# Fitting a minibinder to actin-related protein 2/3 complex subunit 5

This site on actin-related protein 2/3 complex subunit 5 posed a problem of mixed chemistry. Its largely helical surface carried aliphatic and aromatic side chains alongside polar and charged ones. Covering nonpolar surface generally favors association, but any polar group covered with it pays a price for losing water.

Target sequence: MGLQGLSQPKPLYGSTHGRNMMAALQAALKNPPINTKNQAVKDRAESIVLKVLISFKANDIEKAVQSLDKNGVDLLMKYIYKGFESPSDNSSAVLLQWHEKALAAGGVGSIVRVLTARKTV

Starting minibinder, 68 residues: SRLMRDLRLMLLLKEALAKIKRSGGSREEARRILREYSDVLSEASRSENPIVRGIGRFIVRMLRRIIN

Predicted starting complex, target first:
Amino acid sequence: MGLQGLSQPKPLYGSTHGRNMMAALQAALKNPPINTKNQAVKDRAESIVLKVLISFKANDIEKAVQSLDKNGVDLLMKYIYKGFESPSDNSSAVLLQWHEKALAAGGVGSIVRVLTARKTV
Amino acid sequence: SRLMRDLRLMLLLKEALAKIKRSGGSREEARRILREYSDVLSEASRSENPIVRGIGRFIVRMLRRIIN
């Protein structure tokens, strides 16, 4: 099955990386570490999410946000704001782009929900 | 109340973020934004809420990096 499946050599340079990143984002958002105080677990989850966000092309960010349900957008907002707490040189511009699209989808209500959340990522 | 203060701060910080994005990295615009939002940024950076504090400090660091 796997031996014969792919004759195309280009997967290394991947024209479909955005779909893989979207799947990784949705998986990360599905089981957030909100019920643990283990900071290493929370940090790893954040690291995975941020790496995925950085990997998106700017053109794909709006589509990615629009594919999330309301709970997914709220969780994304939590990660964006957490990323603002400890930014890196290559995450700042990407976080600003994601914030714009996520806020457009979630509205002011998403800010209120982030501020009042009892359980954090 | 603290929640209302934090909400007001977050809305003003959102406004500042939008202006920074539109500035395109202009040093002059970054200086103008830092001056315009200085009270908001100072208050946010001291907030008891770590999200508000984090955003406030992030904006200051980003603006100063552009200006330097």

All structures and binding outcomes here came from computational prediction, not measurement.

The starting binder met the target through helices 1 and 3. Each variant was made from, and compared with, the incumbent, meaning the best design so far.

## Leucine 17 to methionine, asparagine 49 to aspartate, methionine 62 to tryptophan

These replacements together ranked worse than the start. Binder Leu17 and Met62 had both rested on target Leu96, while loop residue Asn49 grazed target Leu115. The variant could not be placed reliably. Tryptophan may have crowded the Leu96 patch, but no replacement was tested alone.

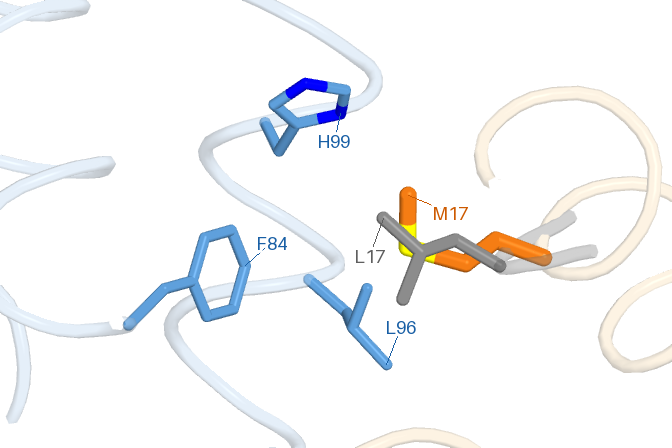
Leucine 17 to methionine near target Phe84, Leu96 and His99, with the old side chain gray, the new one orange and target residues blue. These views use one predicted model apiece and draw its polar contacts as dashes; the discussion ignores those that don't recur across predictions.

## Methionine 10 to glutamate

Glutamate here was predicted to destabilize the complex. From helix 1, binder Met10 had nestled against target Tyr81, Ile111 and Leu115, and without it no dependable binding mode emerged. A carboxylate was probably costly to bury among these largely nonpolar neighbors.

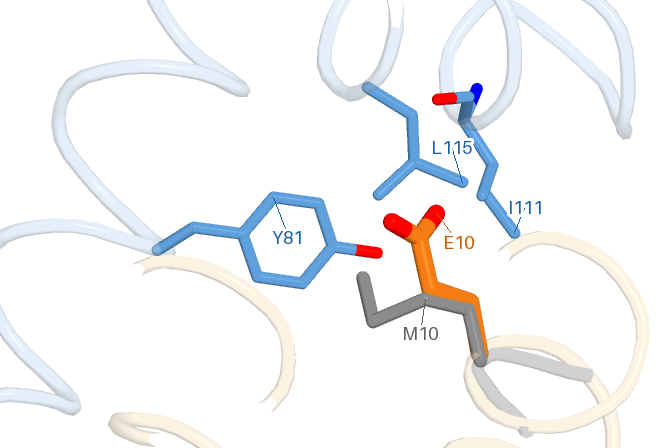
Methionine 10 to glutamate, overlaid on the earlier pose beside target Tyr81, Ile111 and Leu115.

## Leucine 3 to lysine, isoleucine 51 to histidine, arginine 61 to glutamate

This variant scored below the incumbent, and its placement was uncertain. Binder Leu3 had touched target Thr116, Ile51 had covered target Tyr81 and Val114, and Arg61 had skimmed target Phe84, Glu85 and Pro87. Histidine may have spoiled a hydrophobic contact, or the new glutamate may have repelled Glu85.

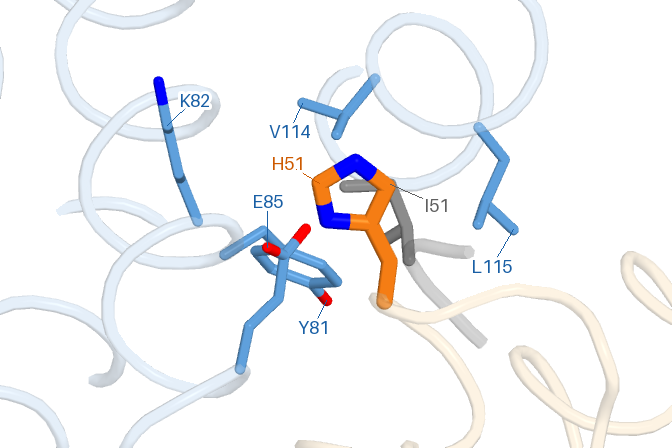
Isoleucine 51 to histidine among target Tyr81, Lys82, Glu85, Val114 and Leu115.

## Lysine 14 to glutamate

Predicted affinity was far higher with glutamate, and this variant became the incumbent. Binder Lys14, in helix 1, had simply leaned on target Leu103. Glu14 instead hydrogen-bonded to target Tyr81 and His99 and lay against Ile111. A carboxylate can accept hydrogen bonds from both a phenol and an imidazole, which lysine's ammonium group cannot, so it probably satisfied polar groups within an otherwise greasy patch.

Nearby, binder Lys21 traded its salt bridge with target Glu100 for contact with Leu96 and a hydrogen bond to His99. Binder Leu17 lost touch with target Leu96.

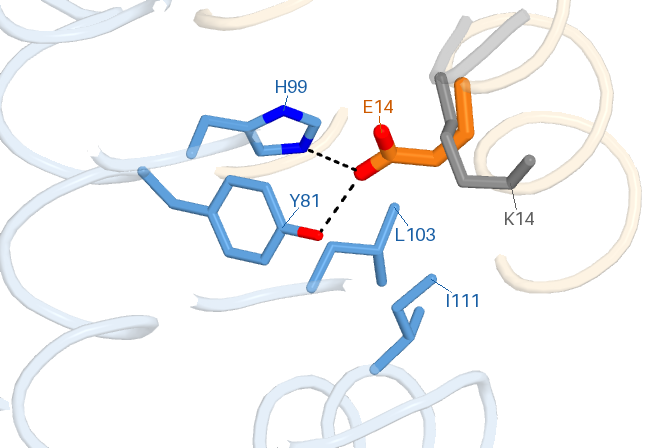
Lysine 14 to glutamate with target Tyr81, His99, Leu103 and Ile111.

## Lysine 21 to methionine

Methionine ranked better and was carried forward with Glu14. This helix 1 position kept its contact with target Leu96 but gave up the hydrogen bond to His99, while binder Glu14 gained contact with target Leu103. Methionine plausibly offered similar reach without the cost of partly burying a charge beside a leucine.

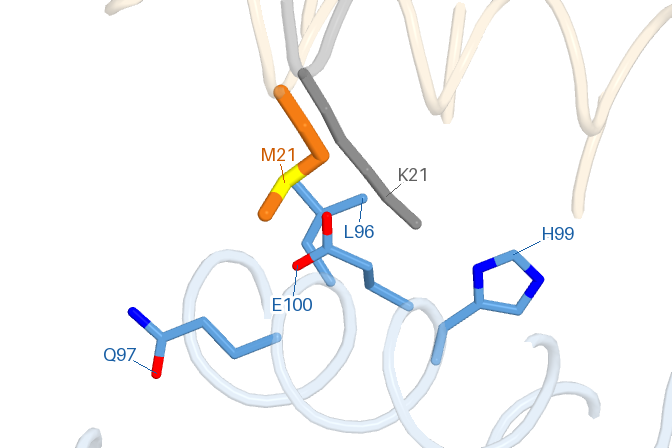
Lysine 21 to methionine near target Leu96, Gln97, His99 and Glu100.

## Leucine 3 to glutamate, leucine 11 to tryptophan, glutamate 14 to leucine

The combination scored far below the incumbent and gave no trustworthy arrangement. Binder Leu3 had contacted target Thr116, and binder Leu11 had sat on target Val108. Leucine at position 14 could not reproduce the hydrogen bonds to target Tyr81 and His99, making it a likely contributor, although tryptophan's bulk may also have interfered.

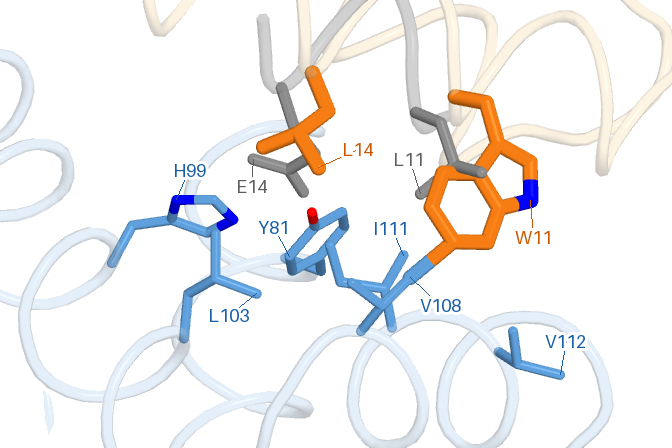
Glutamate 14 to leucine and leucine 11 to tryptophan near target Tyr81, His99, Val108 and Ile111.

## Leucine 3 to aspartate

Aspartate left the ranking essentially unchanged, so the incumbent stayed. Binder Asp3 made no lasting contact where leucine had met target Thr116, and binder Glu14 slipped off target Leu103. Both contacts therefore appeared dispensable.

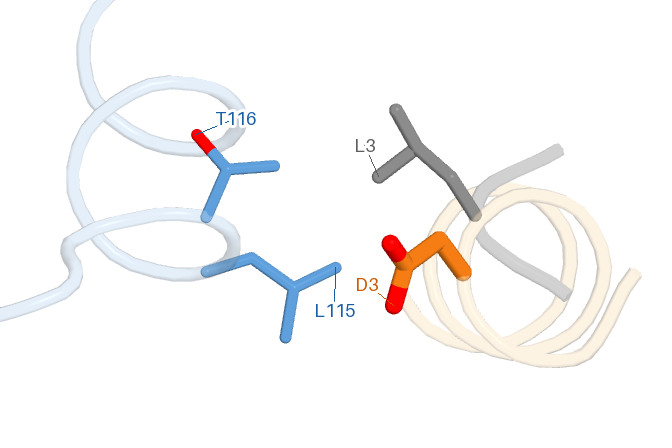
Leucine 3 to aspartate beside target Leu115 and Thr116.

## Proline 50 to serine

The serine variant scored about level with the incumbent and was not kept. Both side chains, early in binder helix 3, only brushed target Glu85, suggesting that the interface depended little on the proline ring.

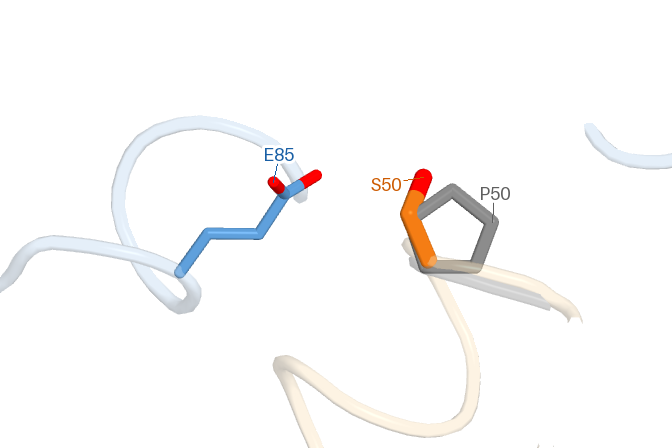
Proline 50 to serine beside target Glu85.

## Arginine 5 to glutamate

Predicted affinity hardly moved with this charge reversal, and the incumbent remained. Neither residue at this helix 1 position engaged the target consistently, which probably explained the tolerance. Binder Leu3 picked up target Leu115 without evident benefit.

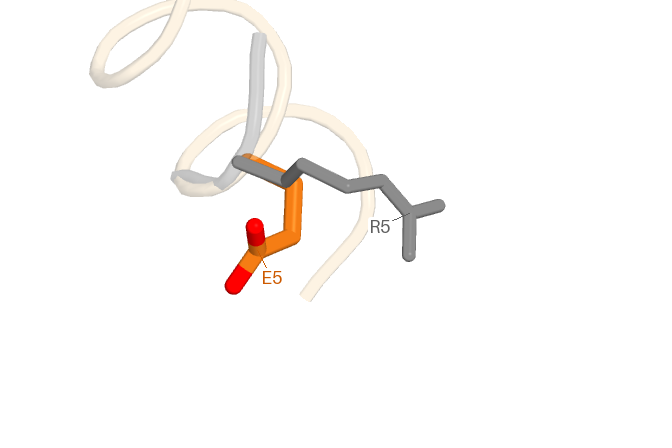
Arginine 5 to glutamate, with no target residue close enough to draw.

## Isoleucine 51 to methionine, glycine 54 to tryptophan, arginine 65 to threonine

These helix 3 replacements were predicted to destabilize the complex severely, leaving its geometry unresolved. Binder Ile51 had lain against target Tyr81 and Val114. Binder Gly54 had just reached target Phe84 and Glu85, where an indole may have found no room. Threonine also could not preserve the salt bridge from binder Arg65 to target Asp89. Any of these could have contributed.

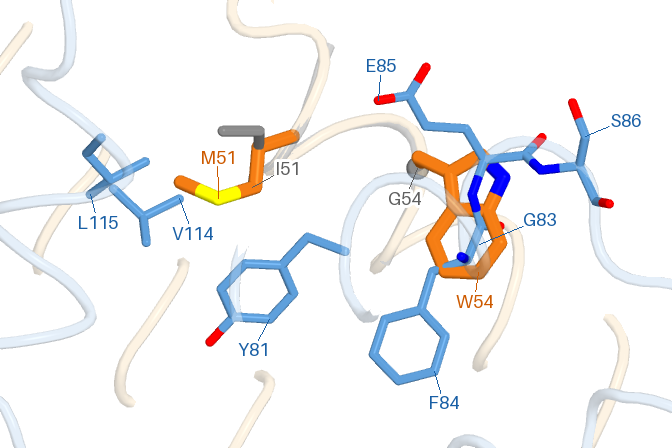
Isoleucine 51 to methionine and glycine 54 to tryptophan, overlaid on the earlier pose near target Tyr81, Phe84, Glu85 and Val114.

## Phenylalanine 58 to tryptophan

Tryptophan ranked far worse. Like the phenylalanine in helix 3, binder Trp58 contacted target Phe84, Pro87, Ser92 and Leu96, and it even added a hydrogen bond to Ser92. The contacts did not explain the loss, though the larger ring may have strained the fit.

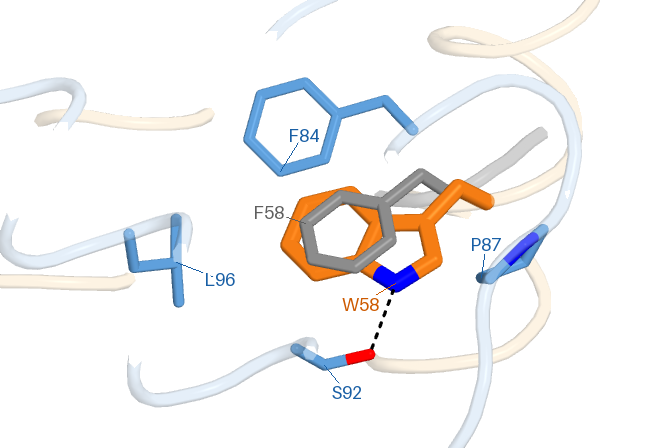
Phenylalanine 58 to tryptophan among target Phe84, Pro87, Ser92 and Leu96.

## Methionine 10 to phenylalanine, isoleucine 55 to tryptophan, arginine 65 to leucine

Predicted affinity was far lower for this variant, which found no convincing position on the target. Binder Met10 had fitted against target Tyr81, Ile111 and Leu115, and binder Ile55 against target Phe84. Two larger, rigid side chains may have overfilled that region, while leucine removed the charge that paired with target Asp89. Their separate effects remained unknown.

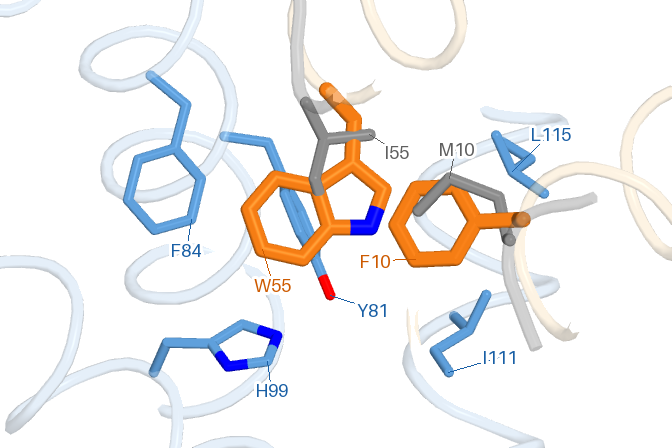
Methionine 10 to phenylalanine and isoleucine 55 to tryptophan near target Tyr81, Phe84, Ile111 and Leu115.

## Glutamate 14 to glycine

Glycine scored far below the incumbent, with no reliable complex to inspect. The replacement deleted the binder side chain that had hydrogen-bonded to target Tyr81 and His99 and touched Leu103 and Ile111. This supported an anchoring role for Glu14, although glycine may also have loosened helix 1.

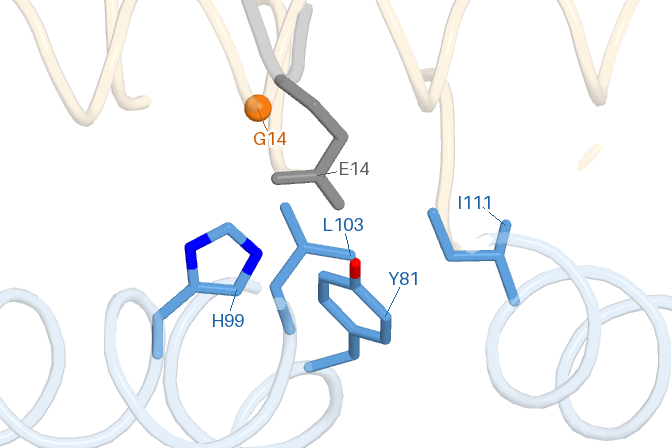
Glutamate 14 to glycine with target Tyr81, His99, Leu103 and Ile111.

## Leucine 3 to isoleucine, leucine 7 to isoleucine, isoleucine 55 to phenylalanine

Together these replacements were predicted to stabilize the complex, and all three entered the incumbent. Binder Ile3 reached target Leu115 as well as Thr116, while binder Ile7 retained target Val112 and Leu115. Binder Phe55 spanned target Tyr81 and Phe84, where the incumbent's isoleucine had met only Phe84. Binder Glu14 lost its contact with target Leu103.

Broader nonpolar coverage, perhaps including ring-to-ring packing, was a reasonable explanation, but the gain belonged to the set as a whole.

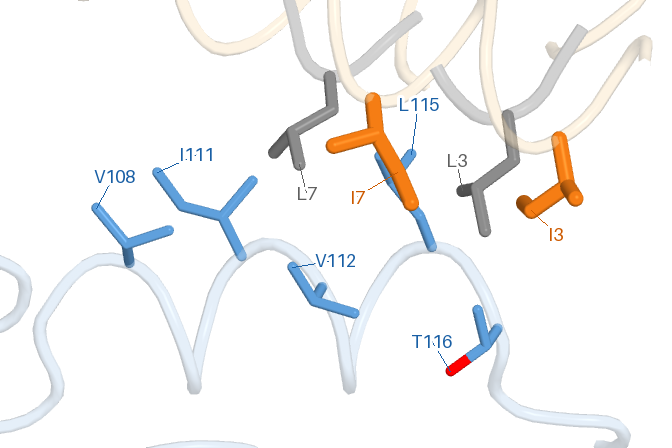
Leucine 7 to isoleucine and leucine 3 to isoleucine near target Val112, Leu115 and Thr116.

## Proline 50 to glutamate

Glutamate made no appreciable difference to the ranking and was not retained. Where proline had grazed target Glu85, binder Glu50 formed a salt bridge with target Lys82. Binder Arg57 also paired with target Glu85, and binder Arg61 hydrogen-bonded to the target Phe84 backbone, while binder Phe58 lost target Pro87. The added polar contacts may have done little more than repay the cost of displacing water.

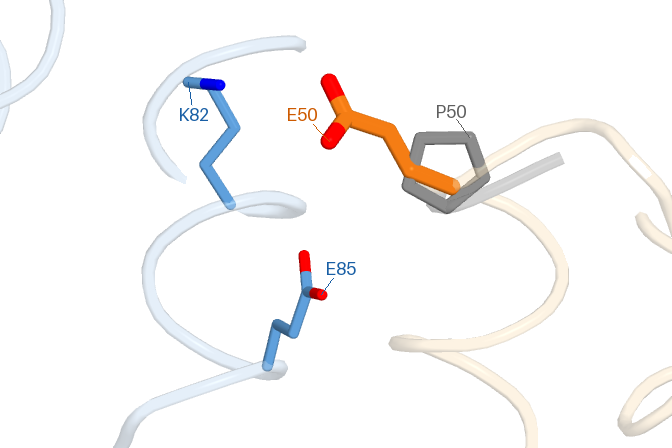
Proline 50 to glutamate beside target Lys82 and Glu85.

## Isoleucine 3 to leucine, isoleucine 20 to valine, proline 50 to serine

This variant roughly tied with the incumbent, which stayed. Binder positions 3 and 51 both lost target Leu115, though Leu3 kept target Thr116, and binder Arg61 gained a salt bridge with target Asp89. Position 20 remained off the interface, and position 50 still skimmed target Glu85. The effects were presumably small or offsetting.

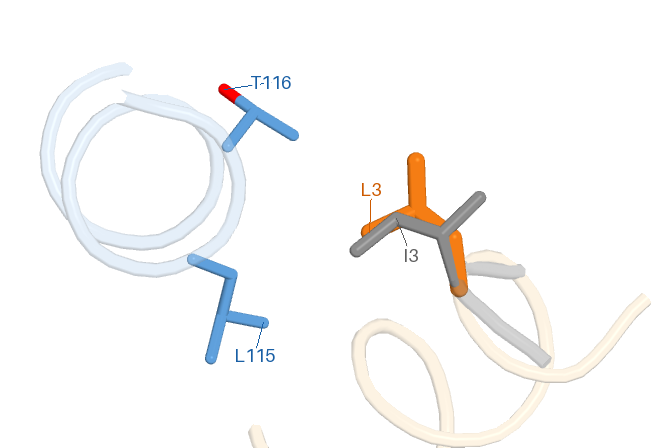
Isoleucine 3 to leucine beside target Leu115 and Thr116.

## Asparagine 68 to glutamine

With glutamine, predicted affinity was about the same, and the incumbent was retained. Neither amide at the binder's C-terminus held a contact with the target, so an extra methylene probably had little to influence.

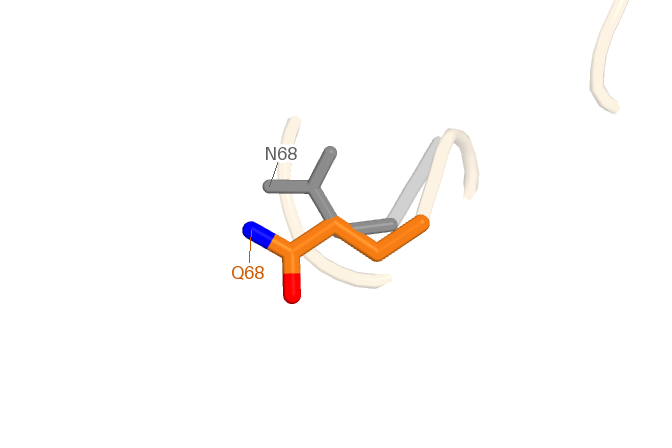
Asparagine 68 to glutamine, with no target residue near enough to show.

## The overall best design and what the predictions favored

The last incumbent ranked far better than the start and had a confidently modelled interface. It carried lysine 14 to glutamate, lysine 21 to methionine, leucine 3 to isoleucine, leucine 7 to isoleucine and isoleucine 55 to phenylalanine.

Final sequence: SRIMRDIRLMLLLEEALAKIMRSGGSREEARRILREYSDVLSEASRSENPIVRGFGRFIVRMLRRIIN

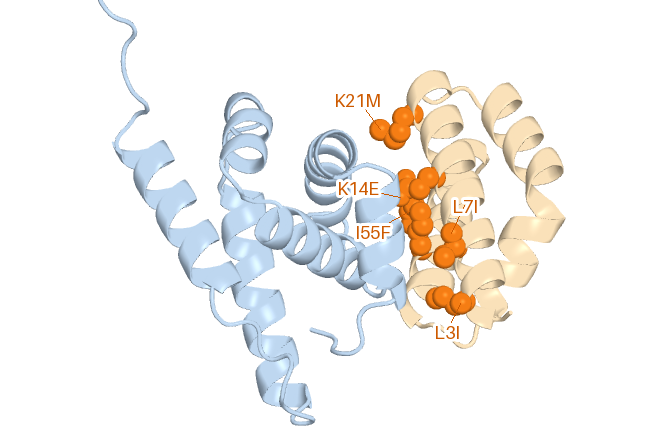
The whole final complex, with the target pale blue, the binder pale orange and side chains that differ from the start as orange spheres.

The predictions favored a hydrophobic face surrounding one well-placed carboxylate, binder Glu14, directed at target Tyr81 and His99. Along helix 1, binder Ile7, Met10 and Leu11 covered the target's aliphatic patch from Val108 to Leu115. Binder Leu17 and Met21 joined Met62 around target Leu96, with methionine preferred over lysine at position 21.

On helix 3, the favored design set Ile51 and Phe55 against the target's Tyr81 and Phe84 region, kept phenylalanine at 58, and paired Arg65 with target Asp89, although that salt bridge was never tested alone. Binder positions 3, 5, 50 and 68 tolerated the single replacements tried.

The predictions argued against removing Glu14, putting a negative charge at position 10 or enlarging Phe58 to tryptophan. Tryptophan at 11, 54, 55 or 62 was also suspect, though only from combined replacements. Close nonpolar fit and satisfied polar groups within the interface appeared to matter more than extra salt bridges at its rim.